# Improving an Antibody Against a Ribosome-Associated Protein, One Variant at a Time

The target was a ribosome-associated protein of the HPF/RaiA family from Pseudomonadota, and the sequence shown may be only one of its domains. Proteins of this family are known for binding bacterial ribosomes under stress.

Target sequence: MQVQTNTDSNIQGRESIAEHVEQVLESTLARFRDRITRVEVHLSDVNAGKGGDDDKKAVMEVRPAGAAPTVVSATAGNLRDAIKGAAAKLVSALEHSLGKQSNHHRGPPAPSDPVADVGDEDVGIDAPR

The binder was an antibody Fv, a heavy-chain variable domain paired with a light-chain one. Residues are numbered sequentially along each chain.

Starting design: VH: QVQLTESGPGLVAPSQSLSITCTVSGFSLTSYTVHWVRQPPGKGLEWLVVIRKKDNKYYNSALKSRLSISKDNSKSQVFLKMNSLQTDDTAMYYCARQSPLDYWGQGTTLTVSS VL: DIELTQSPATLSVTPGDSVSLSCRASQSVDEFLHWYQQKSHESPRLLIKYADERDSGIPSRFSGSGSGTDFTLSINSVETEDFGMYFCQQTFTDPYTFGGGTKLEIK

No laboratory affinity measurements support what follows: the structures and the outcomes alike were computed.

In its modelled pose, the starting design sat across two helical stretches of the target and the loops beside them. The heavy chain faced an acidic patch. Its Arg52 formed salt bridges with target Glu15 and Glu19, its Lys53 paired with target Glu22, and its third CDR loop reached target Gln23. The light chain covered the neighboring ground. Its Phe32 and Tyr50 lay against target His20 and Arg80, its Phe92 touched target Gln12, Ile17 and Leu79, and its acidic residues gathered around target Arg80.

Each variant below was compared with the best design so far, which at first was the starting design.

## 1. Light-chain aspartate 55 to glutamate

This mutation lengthened an acidic side chain in CDR-L2. The calculation neither favored nor disfavored it, so the starting design stayed in place. Asp55 had no steady contact with the target, and neither did Glu55. The salt bridge between heavy-chain Arg52 and target Glu15 was lost, with no visible effect on the result. The near-tie probably reflects a position that keeps its charge and lies away from the contact surface.

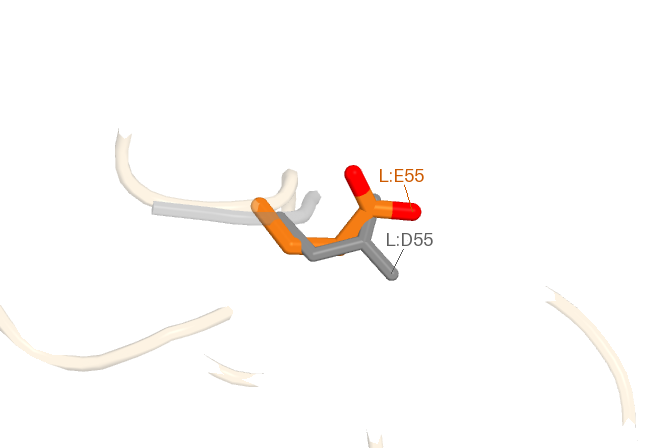
Light-chain aspartate 55 to glutamate, old side chain gray and new one orange; target residues are blue in these close-ups, but none is near enough to be drawn here. Each close-up shows one of several predicted models, with close polar atoms joined by dashes; some don't hold up in repeat predictions, and the text doesn't count them.

## 2. Light-chain aspartate 30 to alanine

Here a charged CDR-L1 side chain was cut back to a methyl group. The variant came out level by the score, and the starting design was kept. Asp30 had packed against target Asn78 and Leu79 and hydrogen-bonded to the backbone of target Leu79 and Arg80; Ala30 made no steady contact. Three hydrogen bonds elsewhere also disappeared. In exchange, light-chain Phe32 packed on target Ile17 and Phe92 on target Gly13. That added packing may have offset the losses, though the contacts do not prove it.

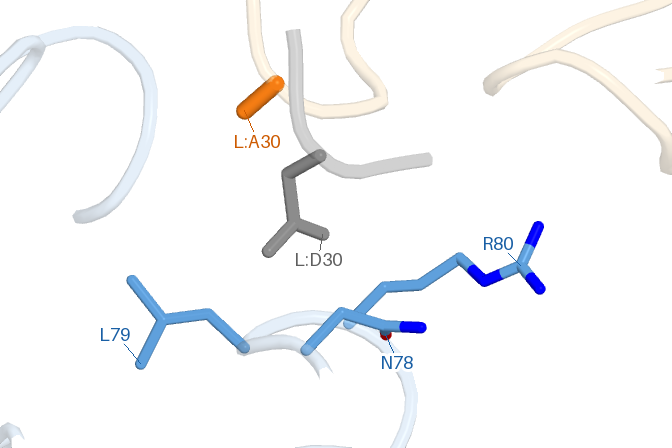
Light-chain aspartate 30 to alanine, beside target Asn78, Leu79 and Arg80.

## 3. Light-chain phenylalanine 32 to aspartate

This mutation replaced a CDR-L1 aromatic ring with a small acid. It was strongly disfavored by the calculation and was not carried forward. Phe32 had packed on target His20 and Arg80. With Asp32 the model gave no dependable placement, so no new contacts can be read. An acid might have been expected to suit target Arg80, but the likelier lesson is that losing the large aromatic surface cost more than a charge could return.

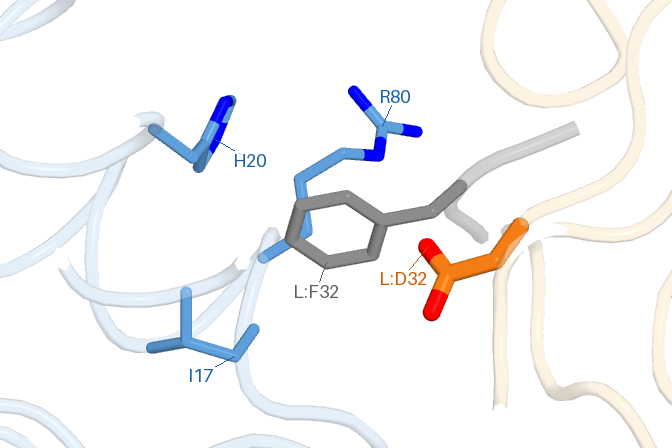
Light-chain phenylalanine 32 to aspartate, near target Ile17, His20 and Arg80.

## 4. Light-chain phenylalanine 92 to asparagine

In CDR-L3, a hydrophobic ring gave way to a smaller polar side chain. The variant was far inferior by the score, leaving the starting design as the reference. Phe92 had packed on target Gln12, Ile17 and Leu79, while its backbone hydrogen-bonded to target Ser16. The pose with Asn92 was too uncertain to interpret. Asparagine is a poor substitute for a greasy ring beside isoleucine and leucine, which plausibly explains the large drop.

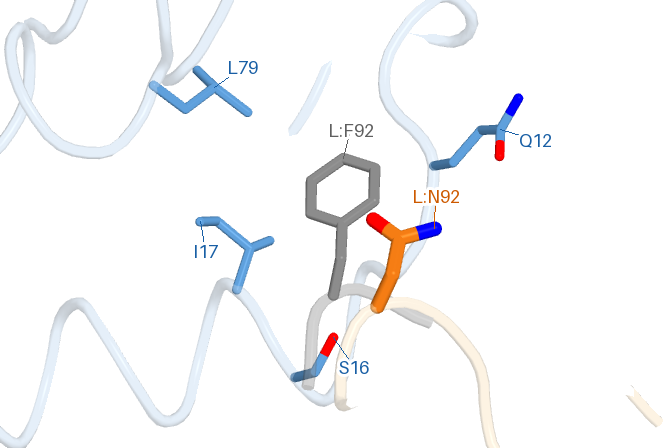
Light-chain phenylalanine 92 to asparagine, with target Gln12, Ser16, Ile17 and Leu79.

## 5. Heavy-chain serine 99 to arginine

A small CDR-H3 residue became a long, positively charged one. The calculation disfavored this variant, and the starting design remained the best so far. Ser99 had offered a backbone hydrogen bond to target Gln23. Arg99 kept that bond and added a salt bridge with target Glu19, packing on target Ser16 and Glu19, and hydrogen bonds to target Ser16. Meanwhile, light-chain Asp30 lost its packing on target Leu79 and its bond to the backbone of target Arg80, and light-chain Gln27 lost its bond to target Gln12. The contacts do not settle why a seemingly richer interface fared worse; the bulk of arginine may have been a burden here.

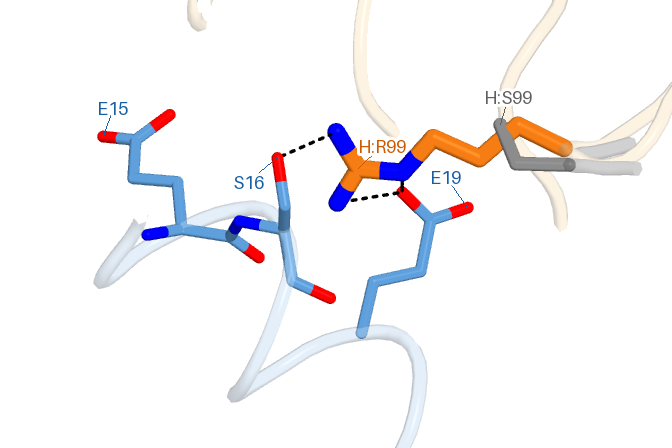
Heavy-chain serine 99 to arginine, facing target Glu15, Ser16 and Glu19.

## 6. Light-chain phenylalanine 92 to histidine

Position 92 changed again, this time to a smaller, more polar ring. The variant was strongly disfavored, and the starting design was retained. Where Phe92 had packed on target Gln12, Ile17 and Leu79, His92 made only marginal contact with target Gln12, Arg14 and Ser16. Light-chain Asp30 also lost its contacts with target Asn78 and Leu79. Being aromatic was apparently not enough; the site seems to call for a hydrophobic side chain.

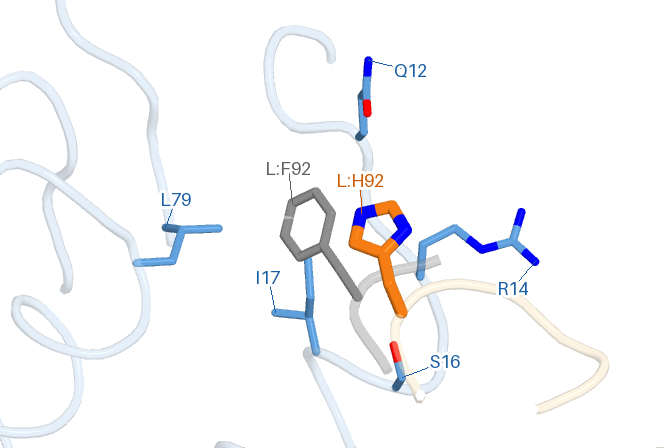
Light-chain phenylalanine 92 to histidine, near target Gln12, Arg14, Ser16, Ile17 and Leu79.

## 7. Heavy-chain tyrosine 32 to histidine, with light-chain phenylalanine 32 to tyrosine

These two mutations arrived together, one in CDR-H1 and one in CDR-L1. The pair was favored by the calculation and became the best design so far. Heavy-chain residue 32 had no steady target contact before or after. Light-chain Tyr32 packed on target Ile17 and His20 and hydrogen-bonded to target His20, whereas Phe32 had packed on target His20 and Arg80. Tyrosine keeps the ring and adds a polar hydroxyl, a plausible source of the gain, but no variant separated the two mutations, so neither can claim the credit.

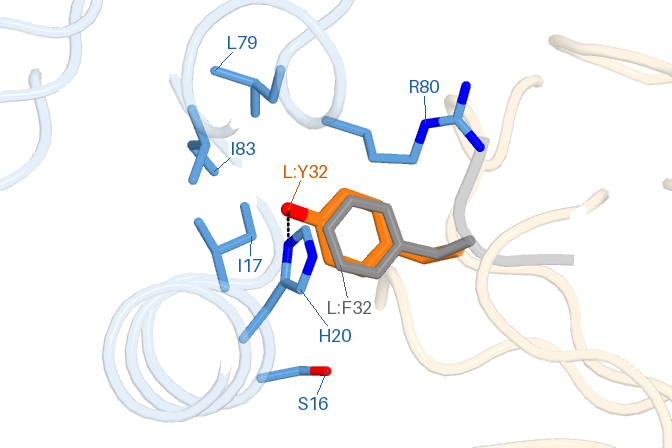
Light-chain phenylalanine 32 to tyrosine, among target residues including Ile17, His20 and Arg80.

## 8. Heavy-chain serine 99 to tyrosine, with light-chain tyrosine 50 to aspartate

This pair enlarged a CDR-H3 side chain and removed an aromatic one from CDR-L2. It was inferior by the score, so the design from the previous section was kept. Heavy-chain Tyr99 packed on target Glu15, Ser16 and Glu19 but lost the backbone hydrogen bond to target Gln23. Light-chain Asp50 kept only a backbone hydrogen bond to target Arg80, giving up Tyr50's packing on target His20 and Arg80 and its bond to target Gln23. Losing that aromatic surface may have contributed, but the two effects cannot be separated.

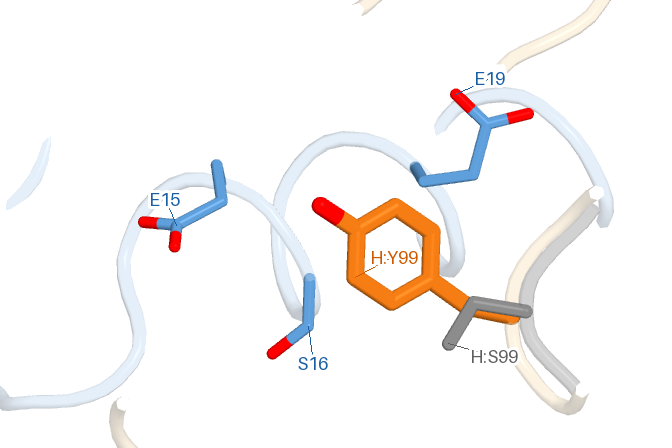
Heavy-chain serine 99 to tyrosine, beside target Glu15, Ser16 and Glu19.

## 9. Heavy-chain threonine 33 to serine

This CDR-H1 mutation trimmed one methyl group and kept the hydroxyl. The score hardly moved, and the best design so far did not change. Thr33 had hydrogen-bonded to target Glu19, and Ser33 did the same. Keeping the polar group that serves this contact is the likely reason for the tie.

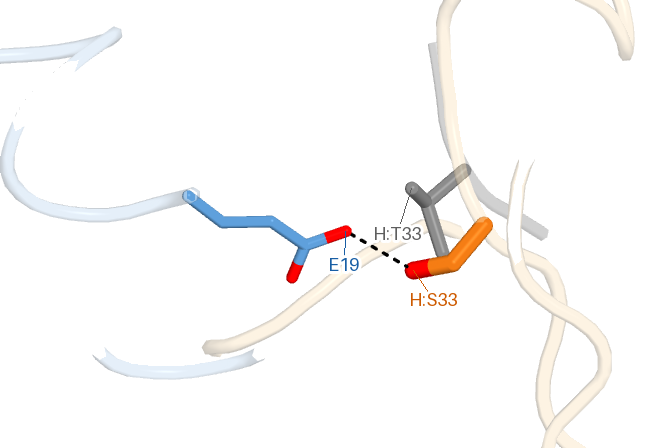
Heavy-chain threonine 33 to serine, facing target Glu19.

## 10. Heavy-chain arginine 52 to tyrosine

In CDR-H2, a positive charge was exchanged for an aromatic ring with a hydroxyl. The variant was superior by the score and became the new best design. Arg52 had packed on target Glu15 and formed a salt bridge with target Glu19. Tyr52 gave up the charge pairing but packed on both glutamates, and its side chain hydrogen-bonded to the backbone of target Ser16. Light-chain Tyr32 also gained packing on target Arg80. Aromatic packing plus a polar contact may have served better here than the salt bridge.

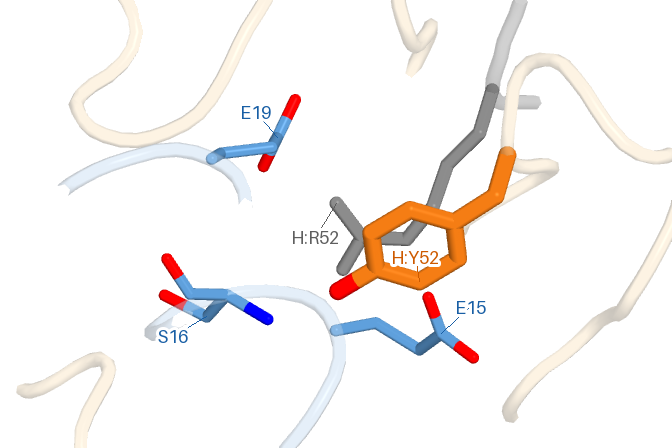
Heavy-chain arginine 52 to tyrosine, with target Glu15, Ser16 and Glu19.

## 11. Light-chain tyrosine 32 to serine

This mutation kept a hydroxyl in CDR-L1 but removed the ring. The calculation strongly disfavored it, and the design carrying heavy-chain Tyr52 stayed in front. Tyr32 had packed on target Ile17, His20 and Arg80 and hydrogen-bonded to target His20. No reliable pose emerged for Ser32. As with aspartate earlier, the missing aromatic surface is the probable cause; a hydroxyl alone did not make up for it.

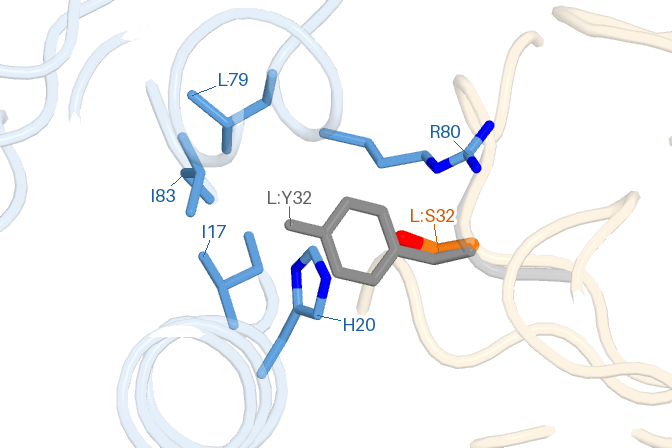
Light-chain tyrosine 32 to serine, laid onto the earlier design's pose near target Ile17, His20, Leu79, Arg80 and Ile83.

## 12. Light-chain phenylalanine 92 to histidine

The mutation from section 6 returned, now in the improved background. It was again far inferior by the score and was not carried forward. Phe92 had packed on target Ile17. His92 packed instead on target Gln12 and formed a backbone-to-backbone hydrogen bond with target Gly13, while light-chain Asp30 lost its contacts with target Asn78 and Leu79. The repeat supports the earlier inference that polar histidine poorly replaces a hydrophobic ring here.

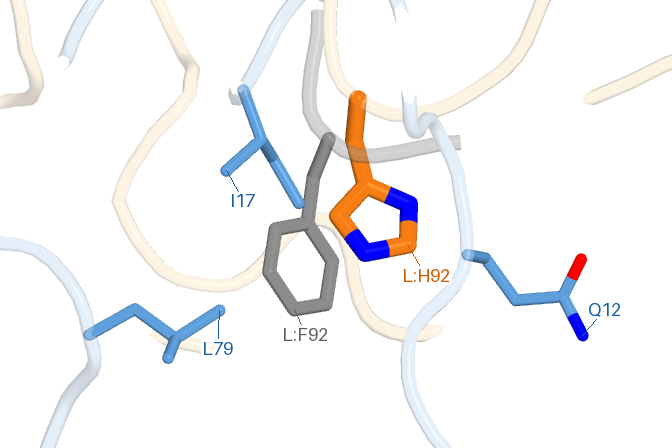
Light-chain phenylalanine 92 to histidine in the later background, near target Gln12, Ile17 and Leu79.

## 13. Heavy-chain serine 99 to glycine, with light-chain tyrosine 32 to histidine

One mutation stripped a CDR-H3 side chain; the other shrank a CDR-L1 ring. Together they were strongly disfavored, and the best design so far held its place. Ser99 had hydrogen-bonded to target Ser16 and, through its backbone, to target Gln23. Tyr32 had contacted target Ile17, His20 and Arg80. Neither replacement was placed with confidence. Losing tyrosine's larger surface may have mattered, given the serine result, but the pair does not show how much each mutation cost.

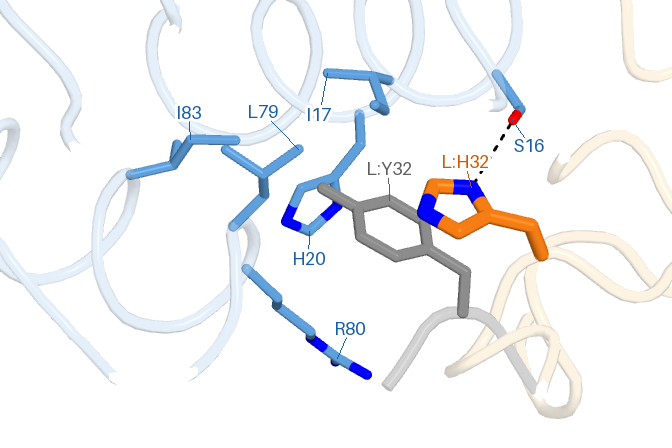
Light-chain tyrosine 32 to histidine, near target residues including Ile17, His20, Leu79 and Arg80.

## 14. Light-chain glutamate 31 to alanine

This mutation removed an acidic side chain from CDR-L1. It was favored by the calculation and replaced the previous best design. Glu31 had hydrogen-bonded to target Asn78, packed on target Asn78 and Arg80, and formed a salt bridge with target Arg80, but it also sat close to the like charge of target Asp81. Ala31 kept only packing on target Arg80. Light-chain Tyr50 gained a backbone hydrogen bond to target Arg80, and Phe92 gained packing on target Leu79. Relief from the repulsion near target Asp81 may have outweighed the lost contacts.

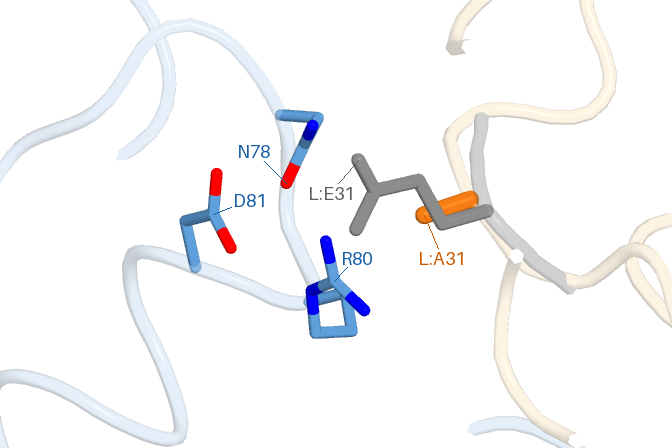
Light-chain glutamate 31 to alanine, beside target Asn78, Arg80 and Asp81.

## The final design

The last variant was the overall best, and it was far superior to the starting design by the score. It carried heavy-chain His32 and Tyr52 and light-chain Ala31 and Tyr32.

Final design: VH: QVQLTESGPGLVAPSQSLSITCTVSGFSLTSHTVHWVRQPPGKGLEWLVVIYKKDNKYYNSALKSRLSISKDNSKSQVFLKMNSLQTDDTAMYYCARQSPLDYWGQGTTLTVSS VL: DIELTQSPATLSVTPGDSVSLSCRASQSVDAYLHWYQQKSHESPRLLIKYADERDSGIPSRFSGSGSGTDFTLSINSVETEDFGMYFCQQTFTDPYTFGGGTKLEIK

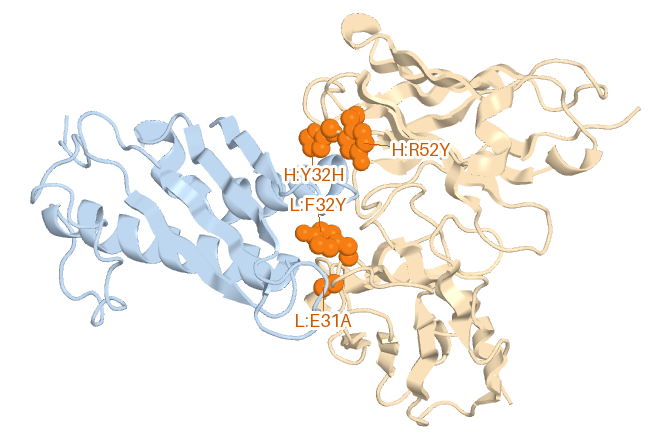
The whole final complex, target pale blue and binder pale orange, with the side chains that differ from the start as orange spheres.

## What this target wants from a binder

The predictions favor a large aromatic residue at light-chain 32, against target Ile17, His20 and Arg80. Aspartate and serine each fared far worse there, as did histidine in a paired variant. Tyrosine is the present choice, though its advantage over phenylalanine was never isolated. Light-chain 92 favors phenylalanine, a hydrophobic ring near target Ile17 and Leu79; asparagine and histidine are best avoided.

At heavy-chain 52, tyrosine was preferred to arginine beside target Glu15, so an acidic patch does not always call for a positive charge. At heavy-chain 99, serine is the safest choice: arginine was disfavored alone, while tyrosine and glycine failed only in company, leaving their own effects uncertain. At light-chain 31, alanine was preferred to glutamate, a caution against placing an acid near target Asp81 even when target Arg80 is within reach.

Other positions were more forgiving. Heavy-chain 33 accepted threonine or serine, both able to hydrogen-bond to target Glu19. Light-chain 55 accepted either acid, and light-chain 30 accepted alanine in the starting background. Heavy-chain Lys53, paired with target Glu22, and light-chain Asp52 and Glu53, near target Arg80, were never varied; their opposite charges make them reasonable to keep.

Finally, more contacts did not always mean a better predicted result. The arginine at heavy-chain 99 gained several and was disfavored; the alanine at light-chain 31 gave up several and was favored.